# A minibinder against Algoriphagus YjbR

The binder covered a mostly helical surface of the YjbR protein from Algoriphagus, where a hydrophobic patch lay between acidic side chains.

Target sequence: MATLELFRSICMILPRVEEVKHFEIISFRVKKRVFATIDPKQDKASLKFSLEDQTTFGLIDKSMIYPVPNKWGKEGWTTVELKKVNIDLLKELLSTAYQTVITSEQG

Starting minibinder, 77 residues: MSLEEKIKKQERKIISTARKIMRNKRVAGIIAEKIIKKGGADEEEIRNLIEALKKIRELKEELKRLAKKLIELLKQQ

Backbone model:
Amino acid sequence: MATLELFRSICMILPRVEEVKHFEIISFRVKKRVFATIDPKQDKASLKFSLEDQTTFGLIDKSMIYPVPNKWGKEGWTTVELKKVNIDLLKELLSTAYQTVITSEQG
Amino acid sequence: MSLEEKIKKQERKIISTARKIMRNKRVAGIIAEKIIKKGGADEEEIRNLIEALKKIRELKEELKRLAKKLIELLKQQ
Repeated sequence: MATLELFRSICMILPRVEEVKHFEIISFRVKKRVFATIDPKQDKASLKFSLEDQTTFGLIDKSMIYPVPNKWGKEGWTTVELKKVNIDLLKELLSTAYQTVITSEQG
Repeated sequence: MSLEEKIKKQERKIISTARKIMRNKRVAGIIAEKIIKKGGADEEEIRNLIEALKKIRELKEELKRLAKKLIELLKQQ
């Protein structure tokens, strides 16, 4: 089971990551763009992927990795169930989300 | 677009495609490990494994096309 402390440590190892808190939600961003959020009370994180990666990771276990159920899900935002994900997979998911954002162009 | 810009664009496509191949391989490996660990597979797991393997095949064919195009561009330098 992943904790907030573990999630934070994985994110902060990535280059130029900043942590921002808004109410109870903790967000991690790079180039001023959020790539991951965590709600510690619900043991859920939201990670930004391309739609293709969202589908690919969902093949592992749709109860563990699935699109956010609103329009954000159609933009690549993906829920990760922190009680189900092991640390090695979580590291890969966070690295992928980070790369998704850092390779996107900002105007 | 300059030849140099075409080459860099093609290189980015190759890197992106290679990364997708690696990602699908890792996913296929994770699914396979679940099947091995529990000593069997259900229909959904088999279907998902097949989908990942099919994607890998498609991406490898795309990567071959991209590589051939890059070789052609490099010959124009």

In the starting model, Val27, Ile30 and Ile31 of binder helix 1 rested on the patch formed by target Thr56, Phe57, Leu59 and Ile60. Binder Lys20, Arg23 and Arg26 made salt bridges to target Glu52, Asp53 and Glu92, respectively. Helix 2 reached target Leu59 through Asn48 and Glu51, and target Glu52 through Lys55.

All structures and outcomes here were computed, with each verdict resting on a predicted interface rather than an experiment. Every mutant was made from the incumbent, the best design up to that point, and compared with it. All changes were in the binder.

## 1. p.Arg23Pro + p.Glu44Leu

Computed binding went down sharply, and the starting design stayed the incumbent. The mutant could not be placed reliably on the target. Binder Arg23 had paired with target Asp53 and lain against Phe57, whereas binder Glu44 had only grazed target Lys62. Proline has no charge and disrupts helices, making it the likelier cause.

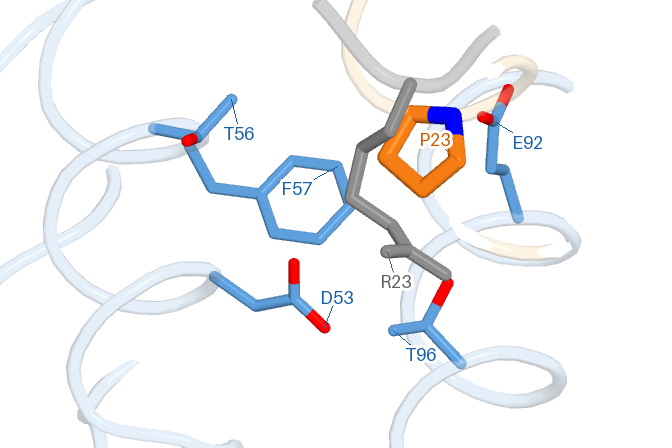
p.Arg23Pro near target Asp53 and Phe57, with the old side chain gray, the new one orange and target residues blue. These views use one predicted model apiece and draw its polar contacts as dashes; the text goes by what most predictions agree on, which may be fewer bonds.

## 2. p.Arg26Phe + p.Glu51Met

This mutant ranked better and became the incumbent. Binder position 26 gave up its salt bridge to target Glu92, but the phenyl ring still leaned on that residue and also reached Leu89. Binder Met51 sat against target Leu59, as the glutamate had. Both changes put a nonpolar side chain beside a leucine, so either may have helped.

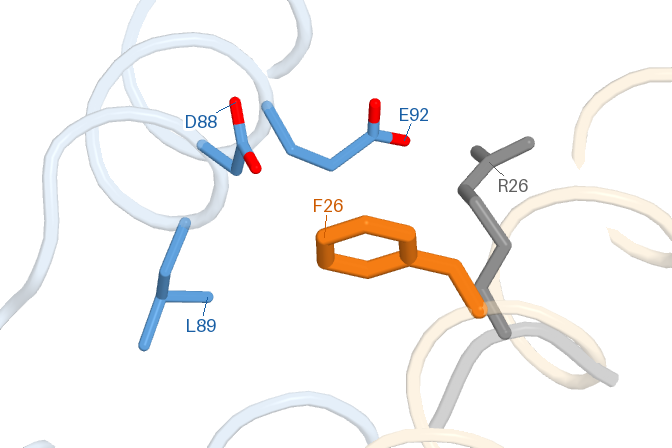
p.Arg26Phe beside target Asp88, Leu89 and Glu92.

## 3. p.Ala18Lys + p.Phe26Leu

The pair was predicted to bind worse and was dropped. Binder position 18 had no lasting contact with the target in either form. The smaller Leu26 kept target Glu92 but lost Leu89, a plausible reason for the decline. New bonds from binder Arg23 to target Glu92 and Thr96, and packing of binder Val27 on target Leu59, did not compensate.

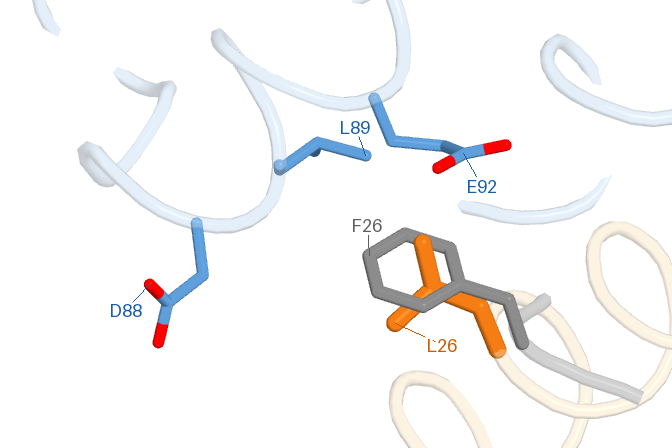
p.Phe26Leu beside target Asp88, Leu89 and Glu92.

## 4. p.Lys20Arg + p.Val27Asn

These changes were predicted to be strongly deleterious and were not kept. No dependable complex emerged. Arginine preserved the charge that binder Lys20 had offered target Glu52. Asparagine, however, put a polar amide where binder Val27 had nestled among target Thr56, Phe57 and Ile60, and this was probably the costlier change.

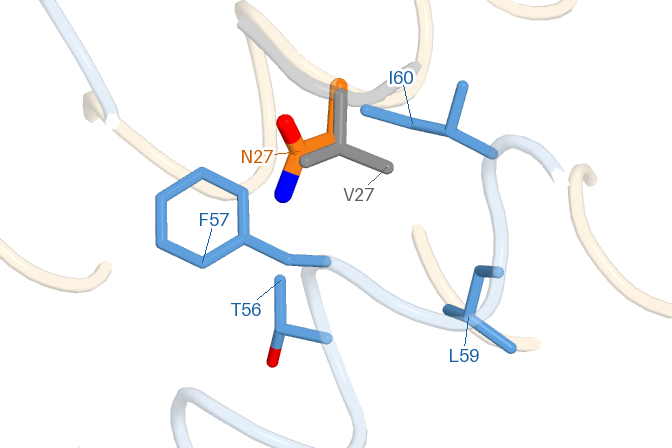
p.Val27Asn laid onto the incumbent's pose, near target Thr56, Phe57 and Ile60.

## 5. p.Arg23His + p.Phe26Trp

The mutant ranked far worse, leaving the incumbent in place. Binder Arg23 had touched target Asp53, Phe57 and Thr96. His23 kept the latter two and hydrogen-bonded to Glu92, but lost Asp53 and its salt bridge. Binder Trp26 added target Asp88 to its neighbors, while binder Val27 shifted from target Phe57 to Leu59. The missing charge pair, the larger ring or both may have been responsible.

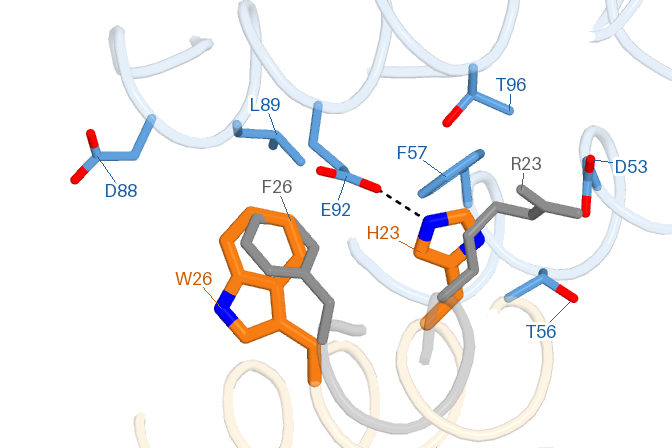
p.Arg23His + p.Phe26Trp among target Asp53, Phe57, Asp88, Leu89 and Glu92.

## 6. p.Val27Pro + p.Asn48Arg

A large drop in computed binding ruled this pair out. The binder's position became uncertain. Proline probably distorted helix 1 just where Val27 had met the target's hydrophobic patch. On helix 2, the short Asn48 had hydrogen-bonded to the backbone of target Leu59, a geometry that a long arginine might struggle to reproduce.

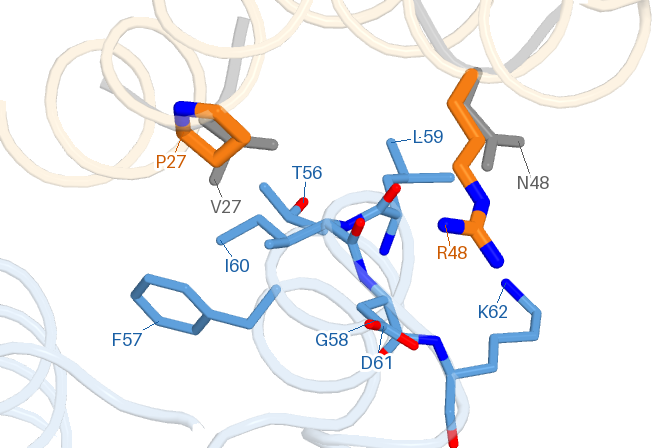
p.Val27Pro + p.Asn48Arg laid onto the incumbent's pose, near target Phe57, Leu59 and Ile60.

## 7. p.Lys20Asn + p.Ala52Trp

Predicted to bind much worse, this mutant was discarded. It gave no trustworthy arrangement of the two chains. Asparagine could not replace the salt bridge from binder Lys20 to target Glu52. Binder Ala52 had only brushed target Leu59, and there may have been too little room there for tryptophan.

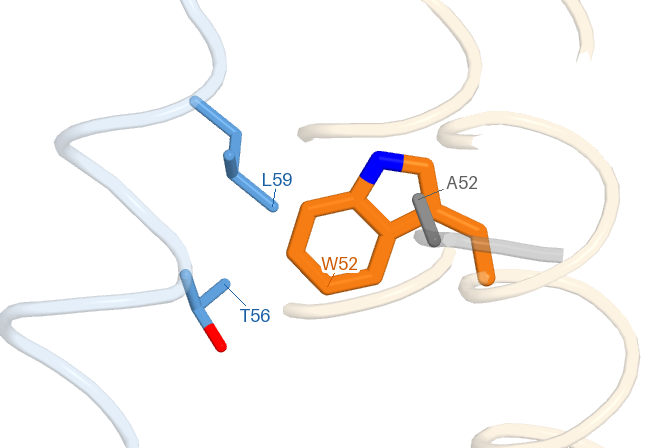
p.Ala52Trp near target Thr56 and Leu59.

## 8. p.Arg23Tyr + p.Lys34Met

Computed binding fell steeply, so the incumbent stood. The complex was too uncertain for its contacts to be read. Each change removed a positively charged hydrogen-bond donor: binder Arg23 had paired with target Asp53, and binder Lys34 had bonded to the backbone of target Ile60. Either loss could have mattered.

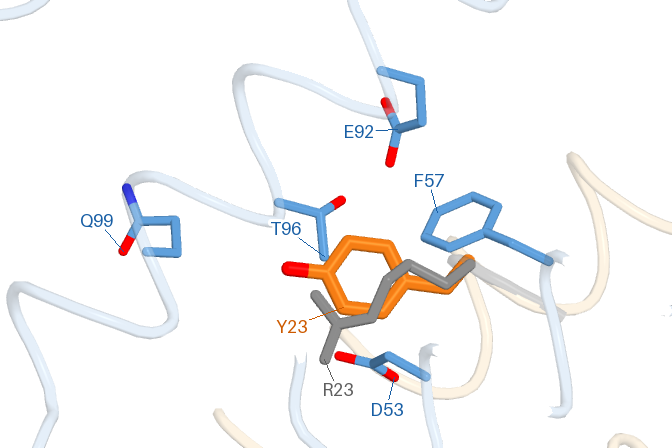
p.Arg23Tyr near target Asp53, Phe57 and Thr96.

## 9. p.Arg23Glu + p.Ala52Ile

This combination ranked far below the incumbent and was set aside. No convincing binding mode was found. Glutamate reversed the charge at binder position 23, presumably turning attraction to target Asp53 into repulsion. Branched Ile52 may also have crowded the binder's approach to target Leu59.

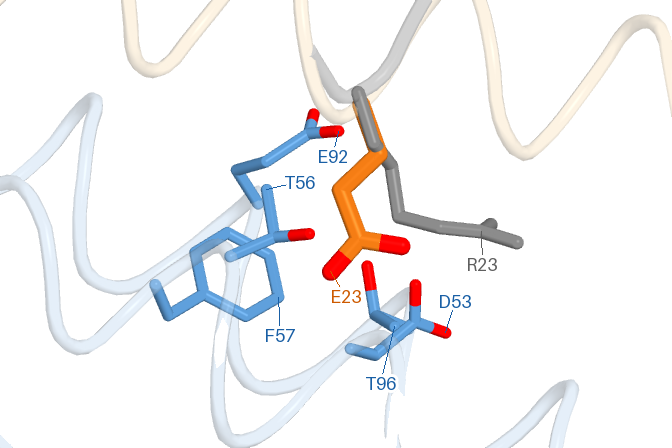
p.Arg23Glu laid onto the incumbent's pose, near target Asp53, Phe57 and Glu92.

## 10. p.Arg12Met + p.Ile31Met

The changes were predicted to be deleterious, and neither was carried forward. Binder position 12 made no consistent target contact before or after. Binder Met31 still touched target Leu59, but binder Asn48 lost its hydrogen bond to that residue's backbone. Exchanging a compact, branched side chain for a flexible one may have unsettled the local fit.

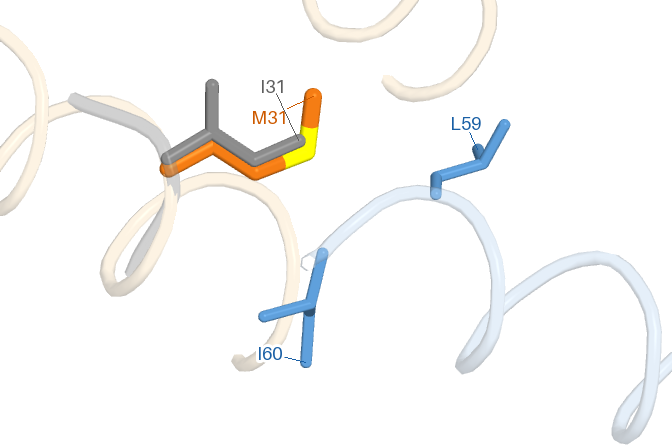
p.Ile31Met beside target Leu59 and Ile60.

## 11. p.Arg19Met + p.Asn24Glu

Computed binding went down by a wide margin, and the mutant was dropped. Binder Met19 replaced a hydrogen bond to target Gln99 with simple packing. Binder Glu24 packed against and hydrogen-bonded to target Thr56, which asparagine had scarcely reached. These contacts did not explain so large a fall, although added negative charge may have suited this acidic surface poorly.

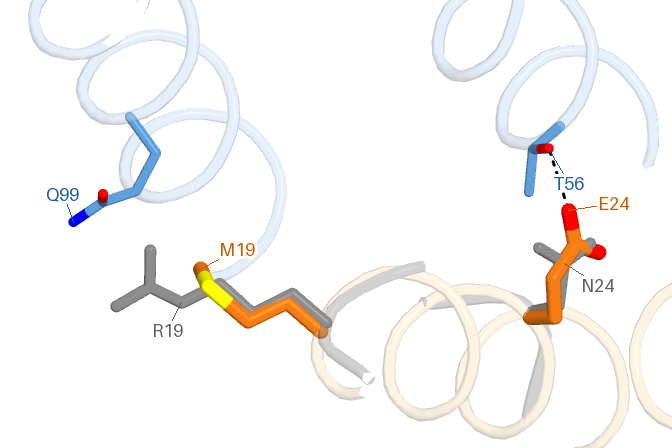
p.Arg19Met + p.Asn24Glu with target Gln99 and Thr56.

## 12. p.Arg23Asn + p.Lys34Glu

This mutant ranked worse and did not displace the incumbent. Binder Asn23 kept target Phe57 and hydrogen-bonded to Asp53, but the salt bridge and the Thr96 contact were gone. Binder Glu34 lost the bond to the target's Ile60 backbone, while binder Phe26 gained packing on target Phe57. The neutral amide seemed at best a partial substitute for arginine.

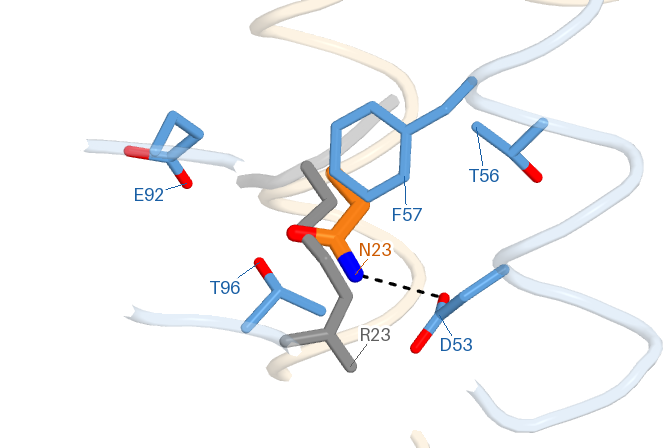
p.Arg23Asn near target Asp53, Phe57 and Thr96.

## 13. p.Arg23Asn + p.Ala52Tyr

The pair was predicted to bind far worse and was rejected. Its placement on the target was unreliable. Because Asn23 had allowed a defined complex in mutant 12, suspicion fell on binder Tyr52. Like tryptophan and isoleucine before it, tyrosine may have been too bulky beside target Leu59.

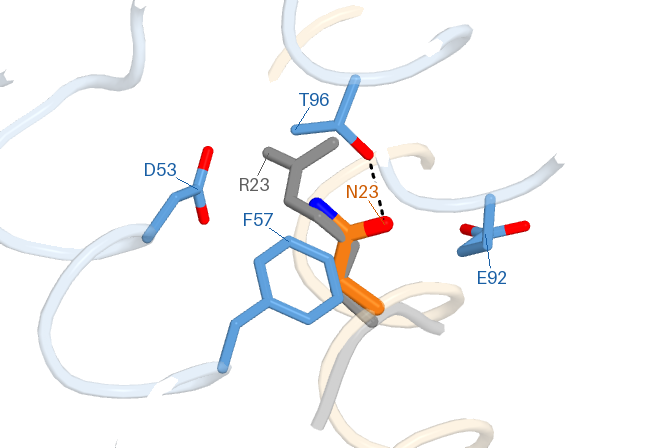
p.Arg23Asn near target Asp53, Phe57, Glu92 and Thr96.

## 14. p.Lys34Arg + p.Leu59Asn

These changes were predicted to be about neutral, and the incumbent was retained. Binder Arg34 preserved the hydrogen bond to the target's Ile60 backbone, suggesting that either basic side chain could serve. The binder's own position 59 only skimmed target Glu52, as leucine or asparagine. Binder Lys55 lost its salt bridge to target Glu52 without an evident net cost.

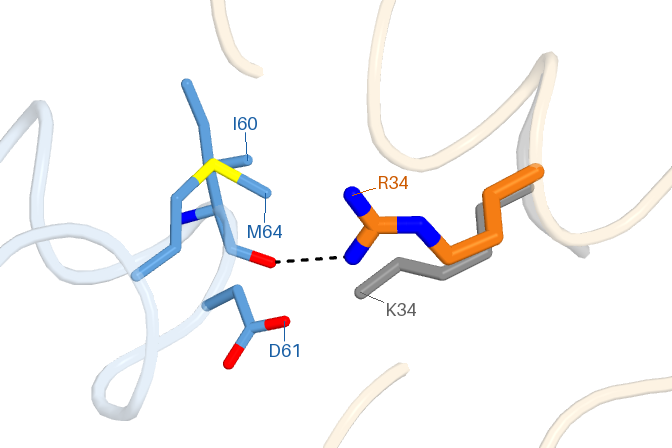
p.Lys34Arg near target Ile60, Asp61 and Met64.

## 15. p.Arg19Gly + p.Lys20Tyr

Computed binding went up sharply, making this mutant the incumbent. Binder Gly19 gave up the hydrogen bond to target Gln99. Binder Tyr20 lost lysine's salt bridge, but lay across target Glu52 and Asp53 and hydrogen-bonded to Ser50. Binder Asn24 also settled against target Thr56. The ring's broader coverage was a plausible source of the gain, though the two changes were not separated.

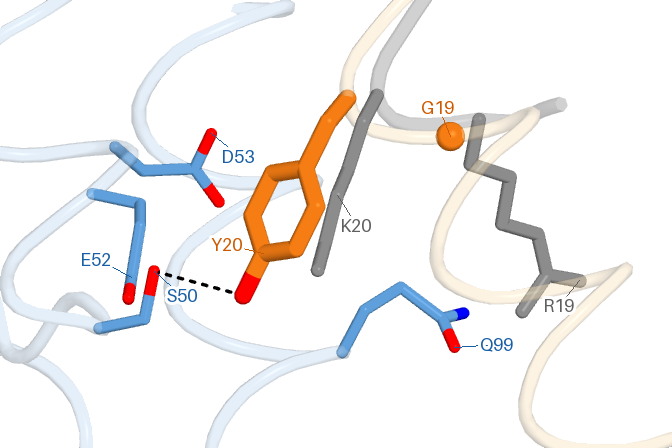
p.Arg19Gly + p.Lys20Tyr with target Ser50, Glu52, Asp53 and Gln99.

## 16. p.Arg23Trp + p.Ile30Val

The mutant ranked much worse and was not kept. The prediction offered no credible complex. Tryptophan could not supply the charge that binder Arg23 had presented to target Asp53, and may have been too wide for the site. The shorter valine may also have thinned binder position 30's packing against target Ile60.

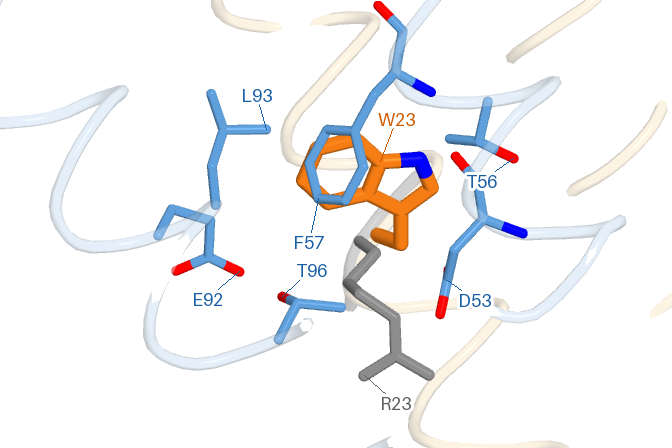
p.Arg23Trp laid onto the incumbent's pose, near target Asp53, Phe57 and Thr96.

## 17. p.Glu4Ala + p.Asn24Ala

Predicted to be beneficial, this pair took over as the incumbent. Binder position 4 had no persistent target contact either way. Ala24 drew back from target Thr56, while binder Lys55 gained hydrogen bonds to target Thr55 and Thr56 and packed against Thr55. Binder Tyr20 lost its hydrogen bond to target Ser50. The small, helix-favoring alanine at 24 may have steadied helix 1 or made room for Lys55.

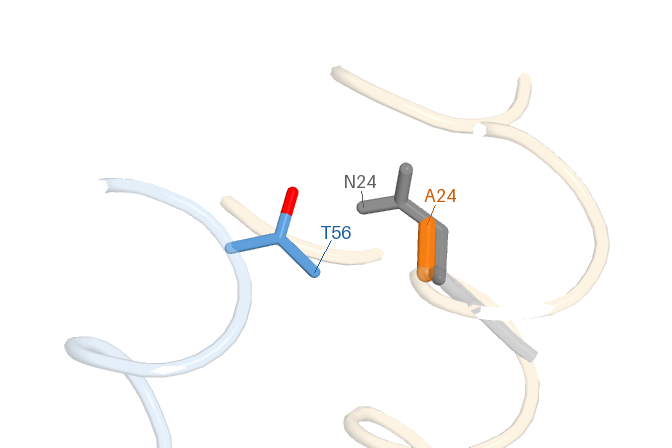
p.Asn24Ala beside target Thr56.

## The final design

Mutant 17 was the best design overall, ranking far better than the start with a confidently predicted interface. It carried p.Glu4Ala + p.Arg19Gly + p.Lys20Tyr + p.Asn24Ala + p.Arg26Phe + p.Glu51Met.

Final sequence: MSLAEKIKKQERKIISTAGYIMRAKFVAGIIAEKIIKKGGADEEEIRNLIMALKKIRELKEELKRLAKKLIELLKQQ

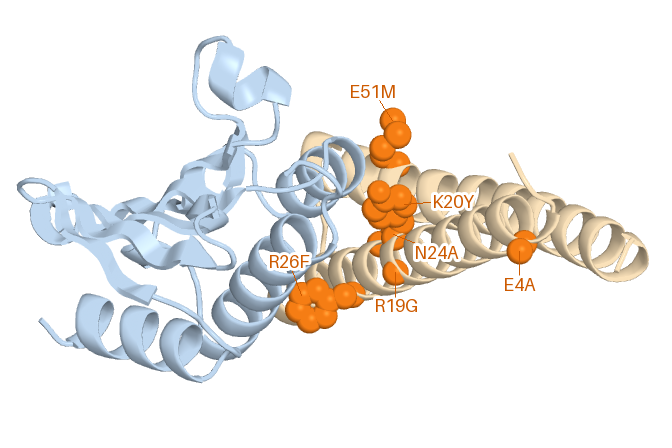
The final complex, with the target pale blue, the binder pale orange and side chains that differ from the start as orange spheres.

## What the target wants

Changes came in pairs, so preferences at single positions remain inferences. The predictions favored a nonpolar center: binder Val27, Ile30, Ile31 and Met51 over target Thr56, Phe57, Leu59 and Ile60. Aromatic rings were favored on the flanks, with Tyr20 against target Ser50, Glu52 and Asp53, and Phe26 against target Leu89 and Glu92. Both replaced salt bridges, so a nearby acid did not always call for a positive partner.

Binder position 23 did appear to need arginine, which paired with target Asp53 while packing on Phe57 and Thr96. Every mutant that replaced it ranked worse. The favored designs also kept Asn48 and a basic residue at 34 bonded to the target's Leu59 and Ile60 backbone, and the best had Lys55 reaching target Glu52, Thr55 and Thr56.

The predictions favored small side chains at binder positions 24 and 52. They argued against proline within the binding helix, a polar residue at 27, leucine or tryptophan in place of Phe26, and new acidic side chains at 23, 24 or 34.